# Side-chain swaps in a minibinder against gastrokine-2

The target, gastrokine-2 from Feliformia (possibly a single domain): MKILVVCLVLAIFGTQSHGYEVYNIISPNNNGGNLQETVTVDNEKNIAIINIHAGSCSSTTVFDYKHGYIASRVLSRKACYILKMNHKAIPALDQLKRYIYERKAMENMYSDKYVWVKYSPLQSLITHIDWFLFGSPIKQLCNHVPLYKGEVVEKTDNIQVKGCAKTGLLGIFGISICTDTDV

The starting 64-residue minibinder: SIEEAIRYLRRQIRLMRRDLEEDVEWARRNGASPEQVAEVRRHGEEMIRIYEDELAELERVLAN

Here is the predicted structure of the unmutated complex.
Amino acid sequence: MKILVVCLVLAIFGTQSHGYEVYNIISPNNNGGNLQETVTVDNEKNIAIINIHAGSCSSTTVFDYKHGYIASRVLSRKACYILKMNHKAIPALDQLKRYIYERKAMENMYSDKYVWVKYSPLQSLITHIDWFLFGSPIKQLCNHVPLYKGEVVEKTDNIQVKGCAKTGLLGIFGISICTDTDV
Amino acid sequence: SIEEAIRYLRRQIRLMRRDLEEDVEWARRNGASPEQVAEVRRHGEEMIRIYEDELAELERVLAN
Repeated sequence: MKILVVCLVLAIFGTQSHGYEVYNIISPNNNGGNLQETVTVDNEKNIAIINIHAGSCSSTTVFDYKHGYIASRVLSRKACYILKMNHKAIPALDQLKRYIYERKAMENMYSDKYVWVKYSPLQSLITHIDWFLFGSPIKQLCNHVPLYKGEVVEKTDNIQVKGCAKTGLLGIFGISICTDTDV
Repeated sequence: SIEEAIRYLRRQIRLMRRDLEEDVEWARRNGASPEQVAEVRRHGEEMIRIYEDELAELERVLAN
């Protein structure tokens, strides 16, 4: 058992709370290999932060269940993309953690399926940002880059499938952020 | 299990109610207009209702 993490958590908080957890996982790479993701969970704030470590293709995604938003900063695009959570389509935080545990035991948890998100470079830019609604975690992620409003769509809608940014929690709840085809 | 999900939702709703009051106060301290504060509260209450609706559904399922 990894004693150091448990001891530090218990010493800091002095409770049975699972306030802060970190998971390192291997996820599928589009180029036929694997890449590393780091999942940081803050159970008191009800957030998950996923870092995909892929050089220029790196991204950071915040699932903020308290405020009901998901935001991704995509390094190569120098931009953030925010979408409103559909709570029926997105696993709760405790379910997300269970899926991470199960992924190590079940090879079939490595999935190529994505939630498809479209944005328009011309029409989706948010110009009057109300950070009070999005909360501090997303503000901290996104306040230094352009912020685009994403919209969940089906893959067959008007989107450019080539060149989508793959974010989120790859293999479990991946998010593919694509430009629209007609704007 | 359903019982674990019910306990999770009850805890989260409690935390969300506490945190909503903190969010409102933070907005006021940082210069939010009365309209912005009202929208923070309305949005936070909407998020809590989503969780409350899910909890009520699970409690109904458990009772059957």

The site includes an exposed hydrophobic patch at target Phe132 and Leu133, a loop carrying Lys66 and His67, and a polar region around Asn46. The binder meets it with two helices and their connecting loop.

All structures and binding effects here are computer predictions, not measurements. Each design makes one swap in the binder and is compared with the template, the best sequence so far.

## Around target Asp130, Asn46 and Phe132

The first design, p.Glu39Arg, leaves predicted affinity about level. This helix 2 position trades packing against target Leu133 for a salt bridge with target Asp130, while binder Met16 settles against target Lys66. Gains and losses may cancel, and the template stays.

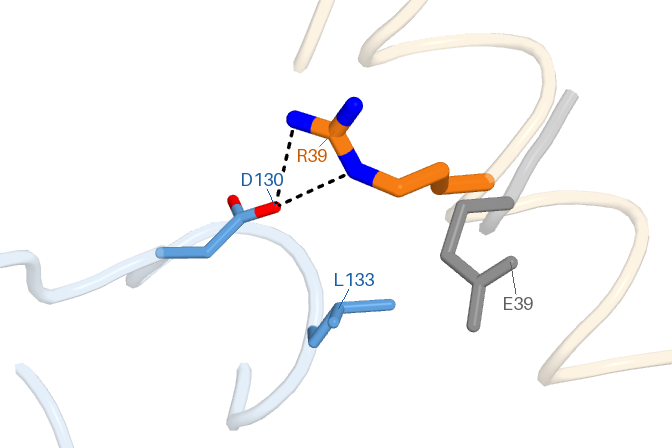
The p.Glu39Arg swap beside target Asp130 and Leu133, with the old side chain gray, the new one orange and target residues blue. The close-ups each come from a single predicted structure, whose polar contacts are dashed; the text follows the consensus of the predictions, so the two can differ.

In helix 1, p.Arg11His also performs much like the template in silico and is not kept. Arginine only grazes target Asn43, so little seems lost when histidine makes no lasting contact. Binder Gln12 gains a hydrogen bond to that asparagine's backbone.

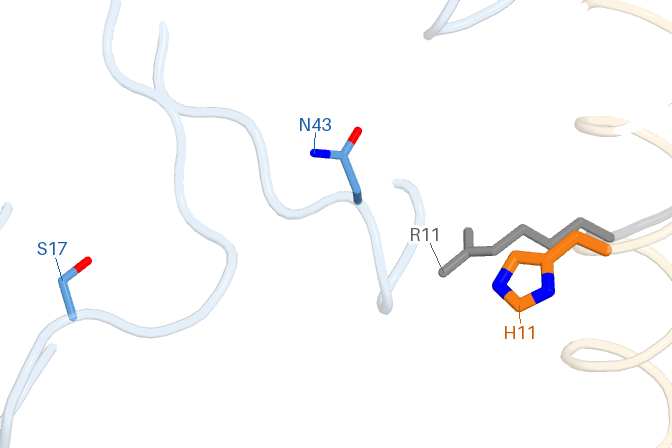
The p.Arg11His swap with target Ser17 and Asn43.

Next door, p.Gln12Gly is predicted to destabilize the complex. Gln12 hydrogen-bonds to target Asn46, whereas the glycine design cannot be placed reliably on the target. Glycine removes the bonding side chain and tends to loosen helices, and either could contribute.

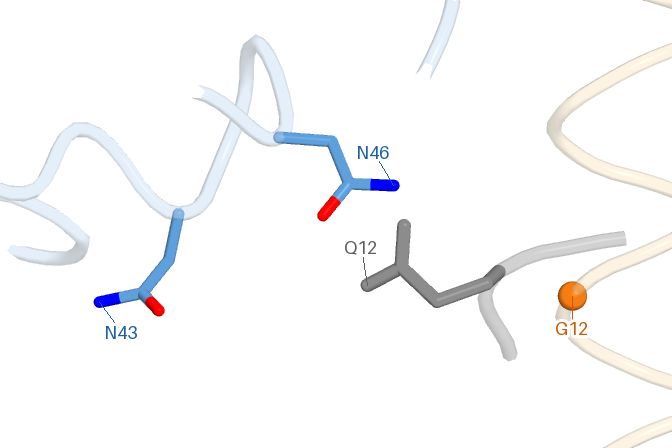
The p.Gln12Gly swap with target Asn43 and Asn46.

With p.Val40Ala, predicted affinity falls. Valine reaches from helix 2 to the ring of target Phe132, and with alanine the binding mode becomes uncertain. The smaller side chain probably leaves a gap in the hydrophobic packing.

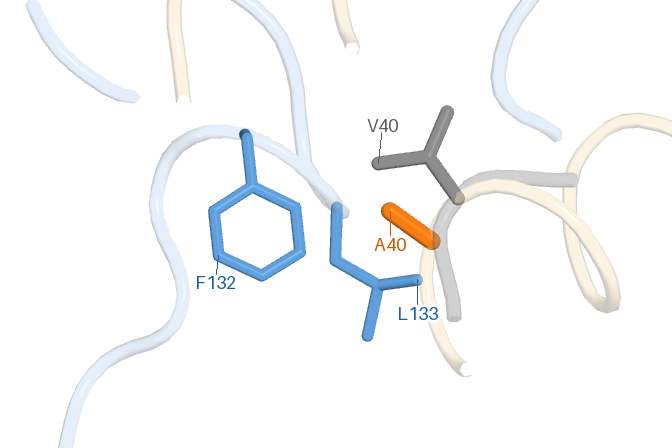
The p.Val40Ala swap with target Phe132 and Leu133.

The helix 1 swap p.Ala27Ser makes no clear difference in silico. Serine lies against target Phe132 as alanine does, suggesting room for a small hydroxyl. Binder Gln12 shifts its hydrogen bond from target Asn46 to the backbone of target Asn43. The template is unchanged.

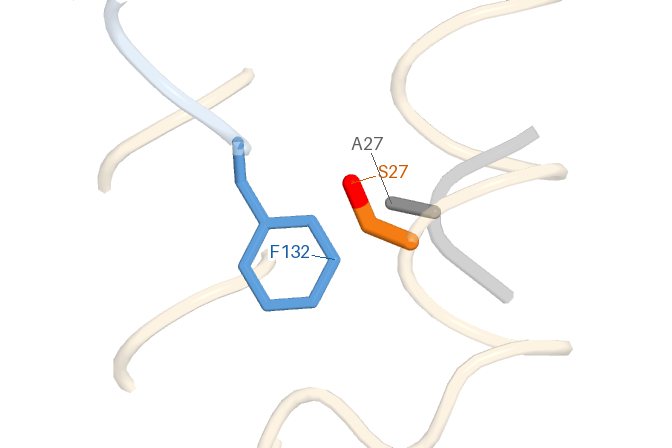
The p.Ala27Ser swap with target Phe132.

Also in helix 1, p.Leu15Gln underperforms in silico. Leucine only brushes target Glu44, yet the glutamine design has no dependable placement. So light a contact does not explain the loss, though leucine may help support the helix.

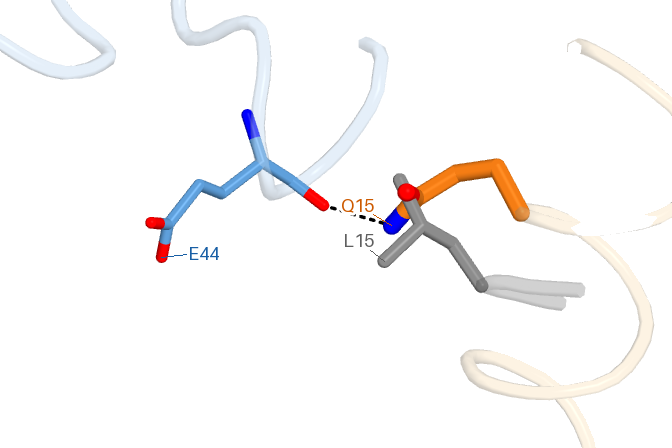
The p.Leu15Gln swap with target Glu44.

Predicted affinity holds roughly steady with p.Trp26Phe. Both aromatic side chains rest against target Phe132 from helix 1, so the smaller ring appears sufficient. With no advantage to the swap, tryptophan stays.

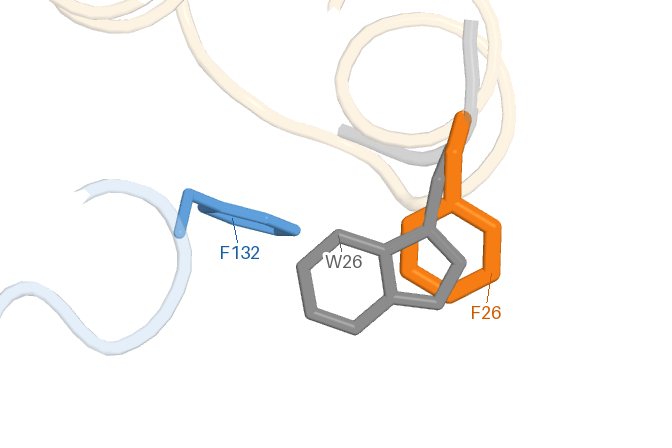
The p.Trp26Phe swap with target Phe132.

## The target's Lys66–His67 loop and its surroundings

The design carrying p.Asp23Glu outperforms the template in silico. In helix 1, aspartate forms a salt bridge with target Lys66 and a hydrogen bond with target His67. Glutamate gives up the bridge but keeps the hydrogen bond and adds packing against the histidine, while binder Met16 comes to rest on Lys66. The extra methylene plausibly gives a better fit to His67. This design becomes the template.

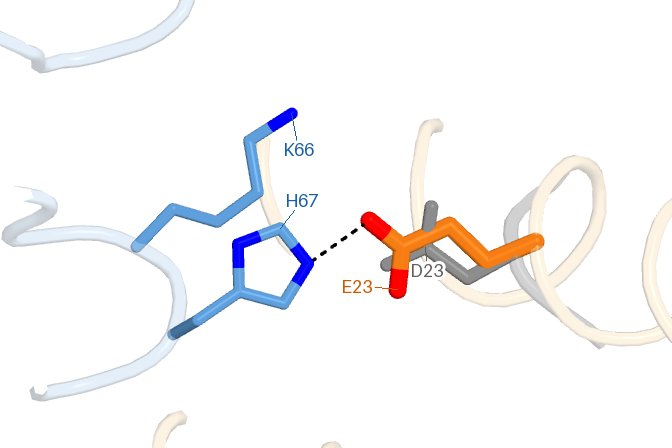
The p.Asp23Glu swap with target Lys66 and His67.

On this background p.Glu39Arg is tried again, and predicted affinity rises. Arginine once more exchanges packing on target Leu133 for a salt bridge with target Asp130, and this time binder Glu4 also pairs with target Arg98. The local chemistry is the same as before, so the benefit apparently depends on context, perhaps on how Glu23 seats the binder. Arg39 joins Glu23 in the template.

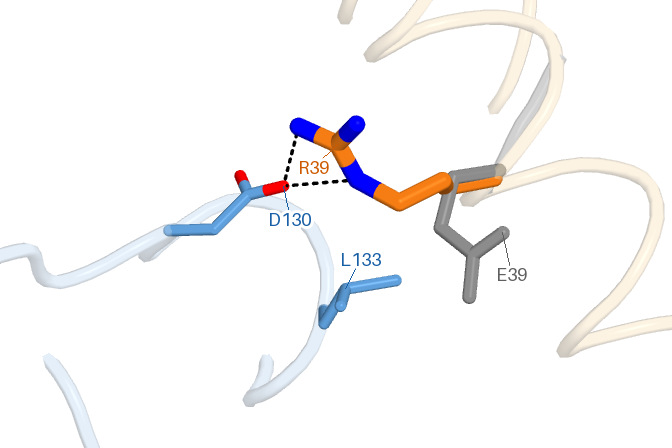
The p.Glu39Arg swap with target Asp130 and Leu133.

The swap p.Asp19Gln is predicted to destabilize the complex severely. Asp19, in helix 1, forms a salt bridge with target Lys66, and the glutamine design finds no convincing binding mode. A neutral amide cannot balance the lysine's charge, which may matter especially now that position 23 no longer pairs with it.

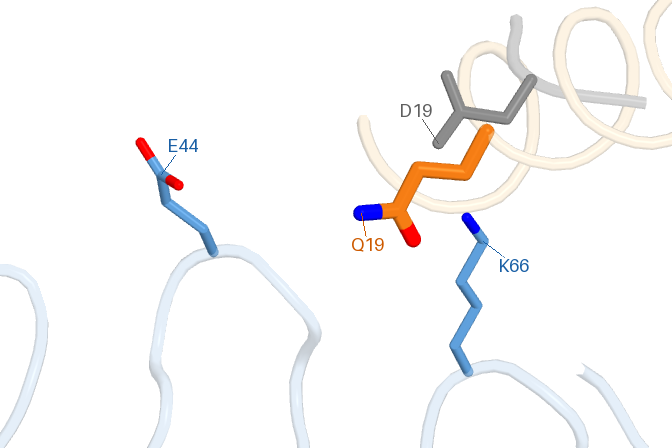
The p.Asp19Gln swap with target Glu44 and Lys66.

In helix 2, p.His43Tyr underperforms by a wide margin in silico. Binder His43 hydrogen-bonds to the backbone of target His67 while packing against target Tyr69 and Leu133. With tyrosine, no reliable complex emerges. Its longer ring probably cannot fit this space and reproduce that bond.

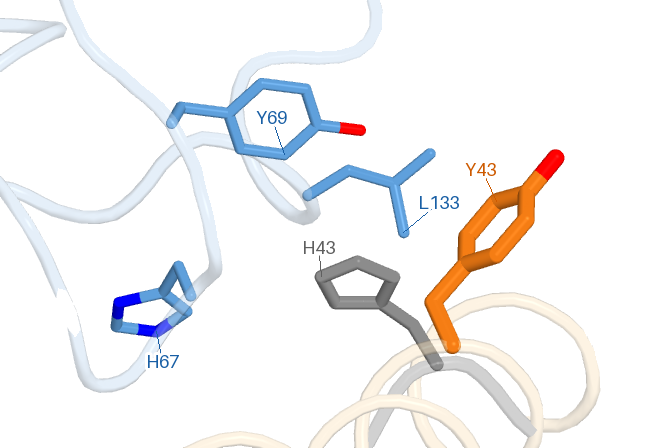
The p.His43Tyr variant laid onto the earlier design's pose, with target His67, Tyr69 and Leu133.

Predicted affinity drops steeply with p.Met47Ile, one helical turn along. Methionine lies across target His67, Gly68 and His87, whereas the isoleucine design's position is unresolved. Both are hydrophobic, so shape is the likely issue: a short, branched side chain cannot follow the surface as flexible methionine can.

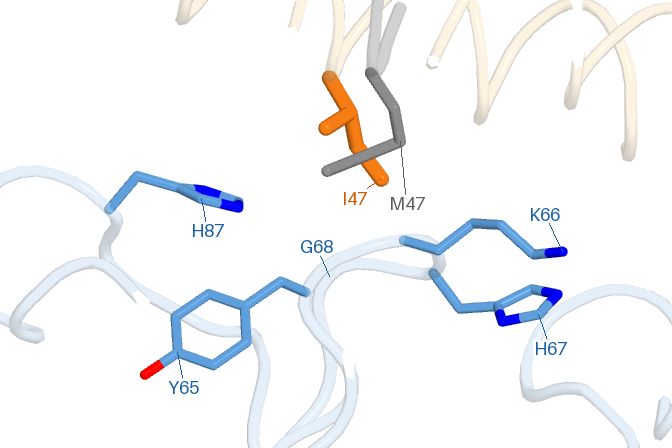
The p.Met47Ile swap with target Tyr65, Lys66, His67, Gly68 and His87.

Back at binder position 43, p.His43Leu underperforms heavily in silico. Leucine could offer target Tyr69 and Leu133 a nonpolar surface, but its side chain cannot bond to the backbone of target His67, and the placement is again doubtful. Together, the tyrosine and leucine designs suggest that this spot needs histidine's combination of compact shape and hydrogen bonding.

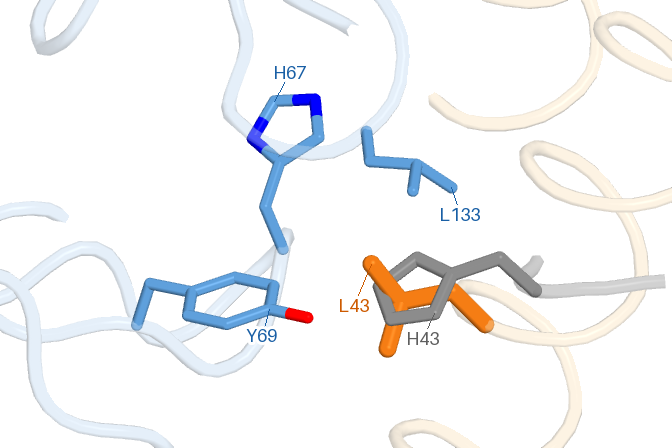
The p.His43Leu swap with target His67, Tyr69 and Leu133.

## The flanks at target Asp94, Phe132 and His87

The helix 1 swap p.Leu9Arg is predicted to stabilize the complex. Leucine makes no lasting target contact, while arginine just reaches target Ala92 and Asp94. Meanwhile, the salt bridge between binder Glu4 and target Arg98 disappears. These contacts hardly explain the gain, although a positive charge near Asp94 may help. Arg9 is carried into the template.

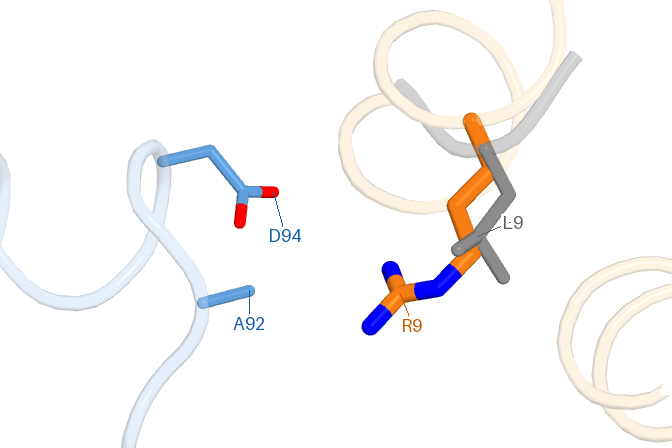
The p.Leu9Arg swap with target Ala92 and Asp94.

With p.Gln36Arg in helix 2, predicted affinity falls sharply. Arginine leans on target Phe132 just as glutamine does, so the contacts leave the loss unexplained. One possibility is repulsion from binder Arg39, a turn away.

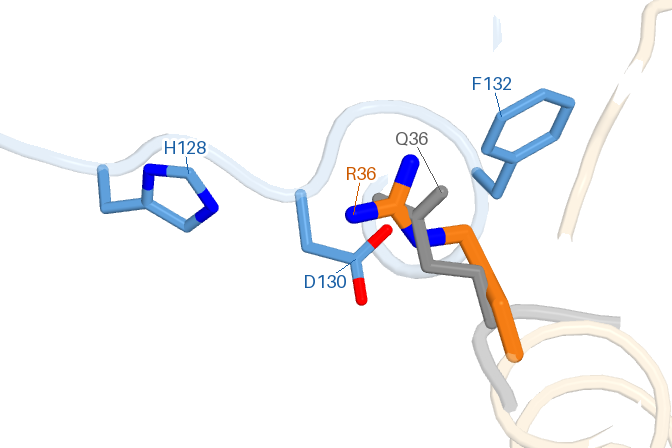
The p.Gln36Arg swap with target His128, Asp130 and Phe132.

Further along helix 2, p.Glu54Lys is about neutral in silico and is not adopted. Glutamate both hydrogen-bonds to and packs against target His87, while lysine keeps no regular target contact. Binder Met47 gains packing on that histidine, which may compensate.

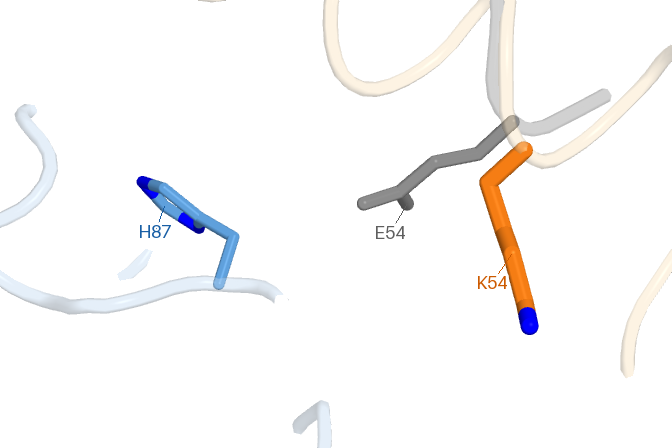
The p.Glu54Lys swap with target His87.

At the same position, p.Glu54Phe is predicted to destabilize the complex greatly. Phenylalanine touches target His87, as does binder Met47, but lacks glutamate's hydrogen bond. Since lysine loses that bond at no clear cost, the explanation probably lies elsewhere. Binder Tyr8 loses its contacts with target Asn46 and Leu93 and bonds to target Asn43 instead, suggesting that the bulky ring disturbs the binder's seating.

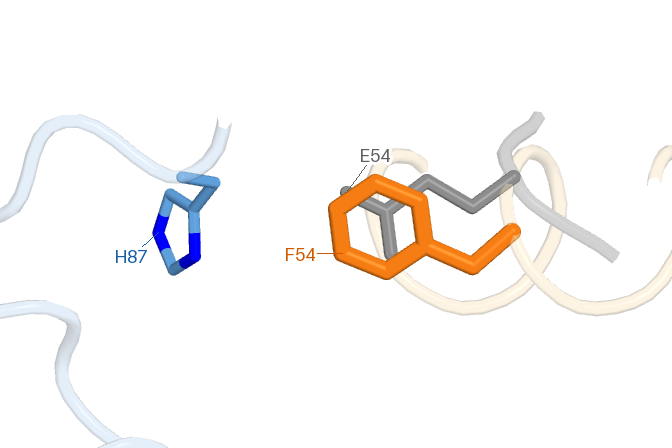
The p.Glu54Phe swap with target His87.

## The whole interface

The best design overall is p.Leu9Arg/p.Asp23Glu/p.Glu39Arg. It far outperforms the starting binder in silico, and its interface is predicted with confidence.

Its sequence: SIEEAIRYRRRQIRLMRRDLEEEVEWARRNGASPEQVARVRRHGEEMIRIYEDELAELERVLAN

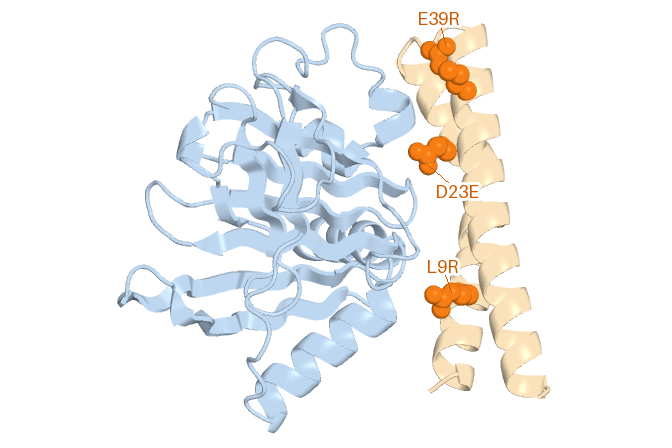
The final complex, with the target pale blue, the binder pale orange and the side chains that differ from the start as orange spheres.

## What gastrokine-2 wants from a binder

At the target's Lys66–His67 loop, the predictions favor precise side chains on the binder: Asp19 to pair with the lysine, Glu23 to bond with and pack against the histidine, His43 to bond to the backbone, and flexible Met47 to lie along the surface. They disfavor glutamine at 19, tyrosine or leucine at 43, and isoleucine at 47.

Around target Phe132, they favor a close-fitting enclosure of binder Trp26, Ala27, Asn30, Ala32, Gln36 and Val40. Phenylalanine at 26 and serine at 27 are tolerated, but arginine at 36 and alanine at 40 are best avoided.

Near target Asn46, the modelled interface relies on binder Tyr8, Gln12 and Tyr51 for hydrogen bonds and packing, with Leu15 resting on target Glu44. Glycine at 12 and glutamine at 15 both lower predicted affinity.

At the edges, the predictions favor binder Arg39 facing target Asp130, once Glu23 is present, and binder Arg9 near target Asp94. Binder position 54, beside target His87, accepts glutamate or lysine, while a bulky phenylalanine is disfavored.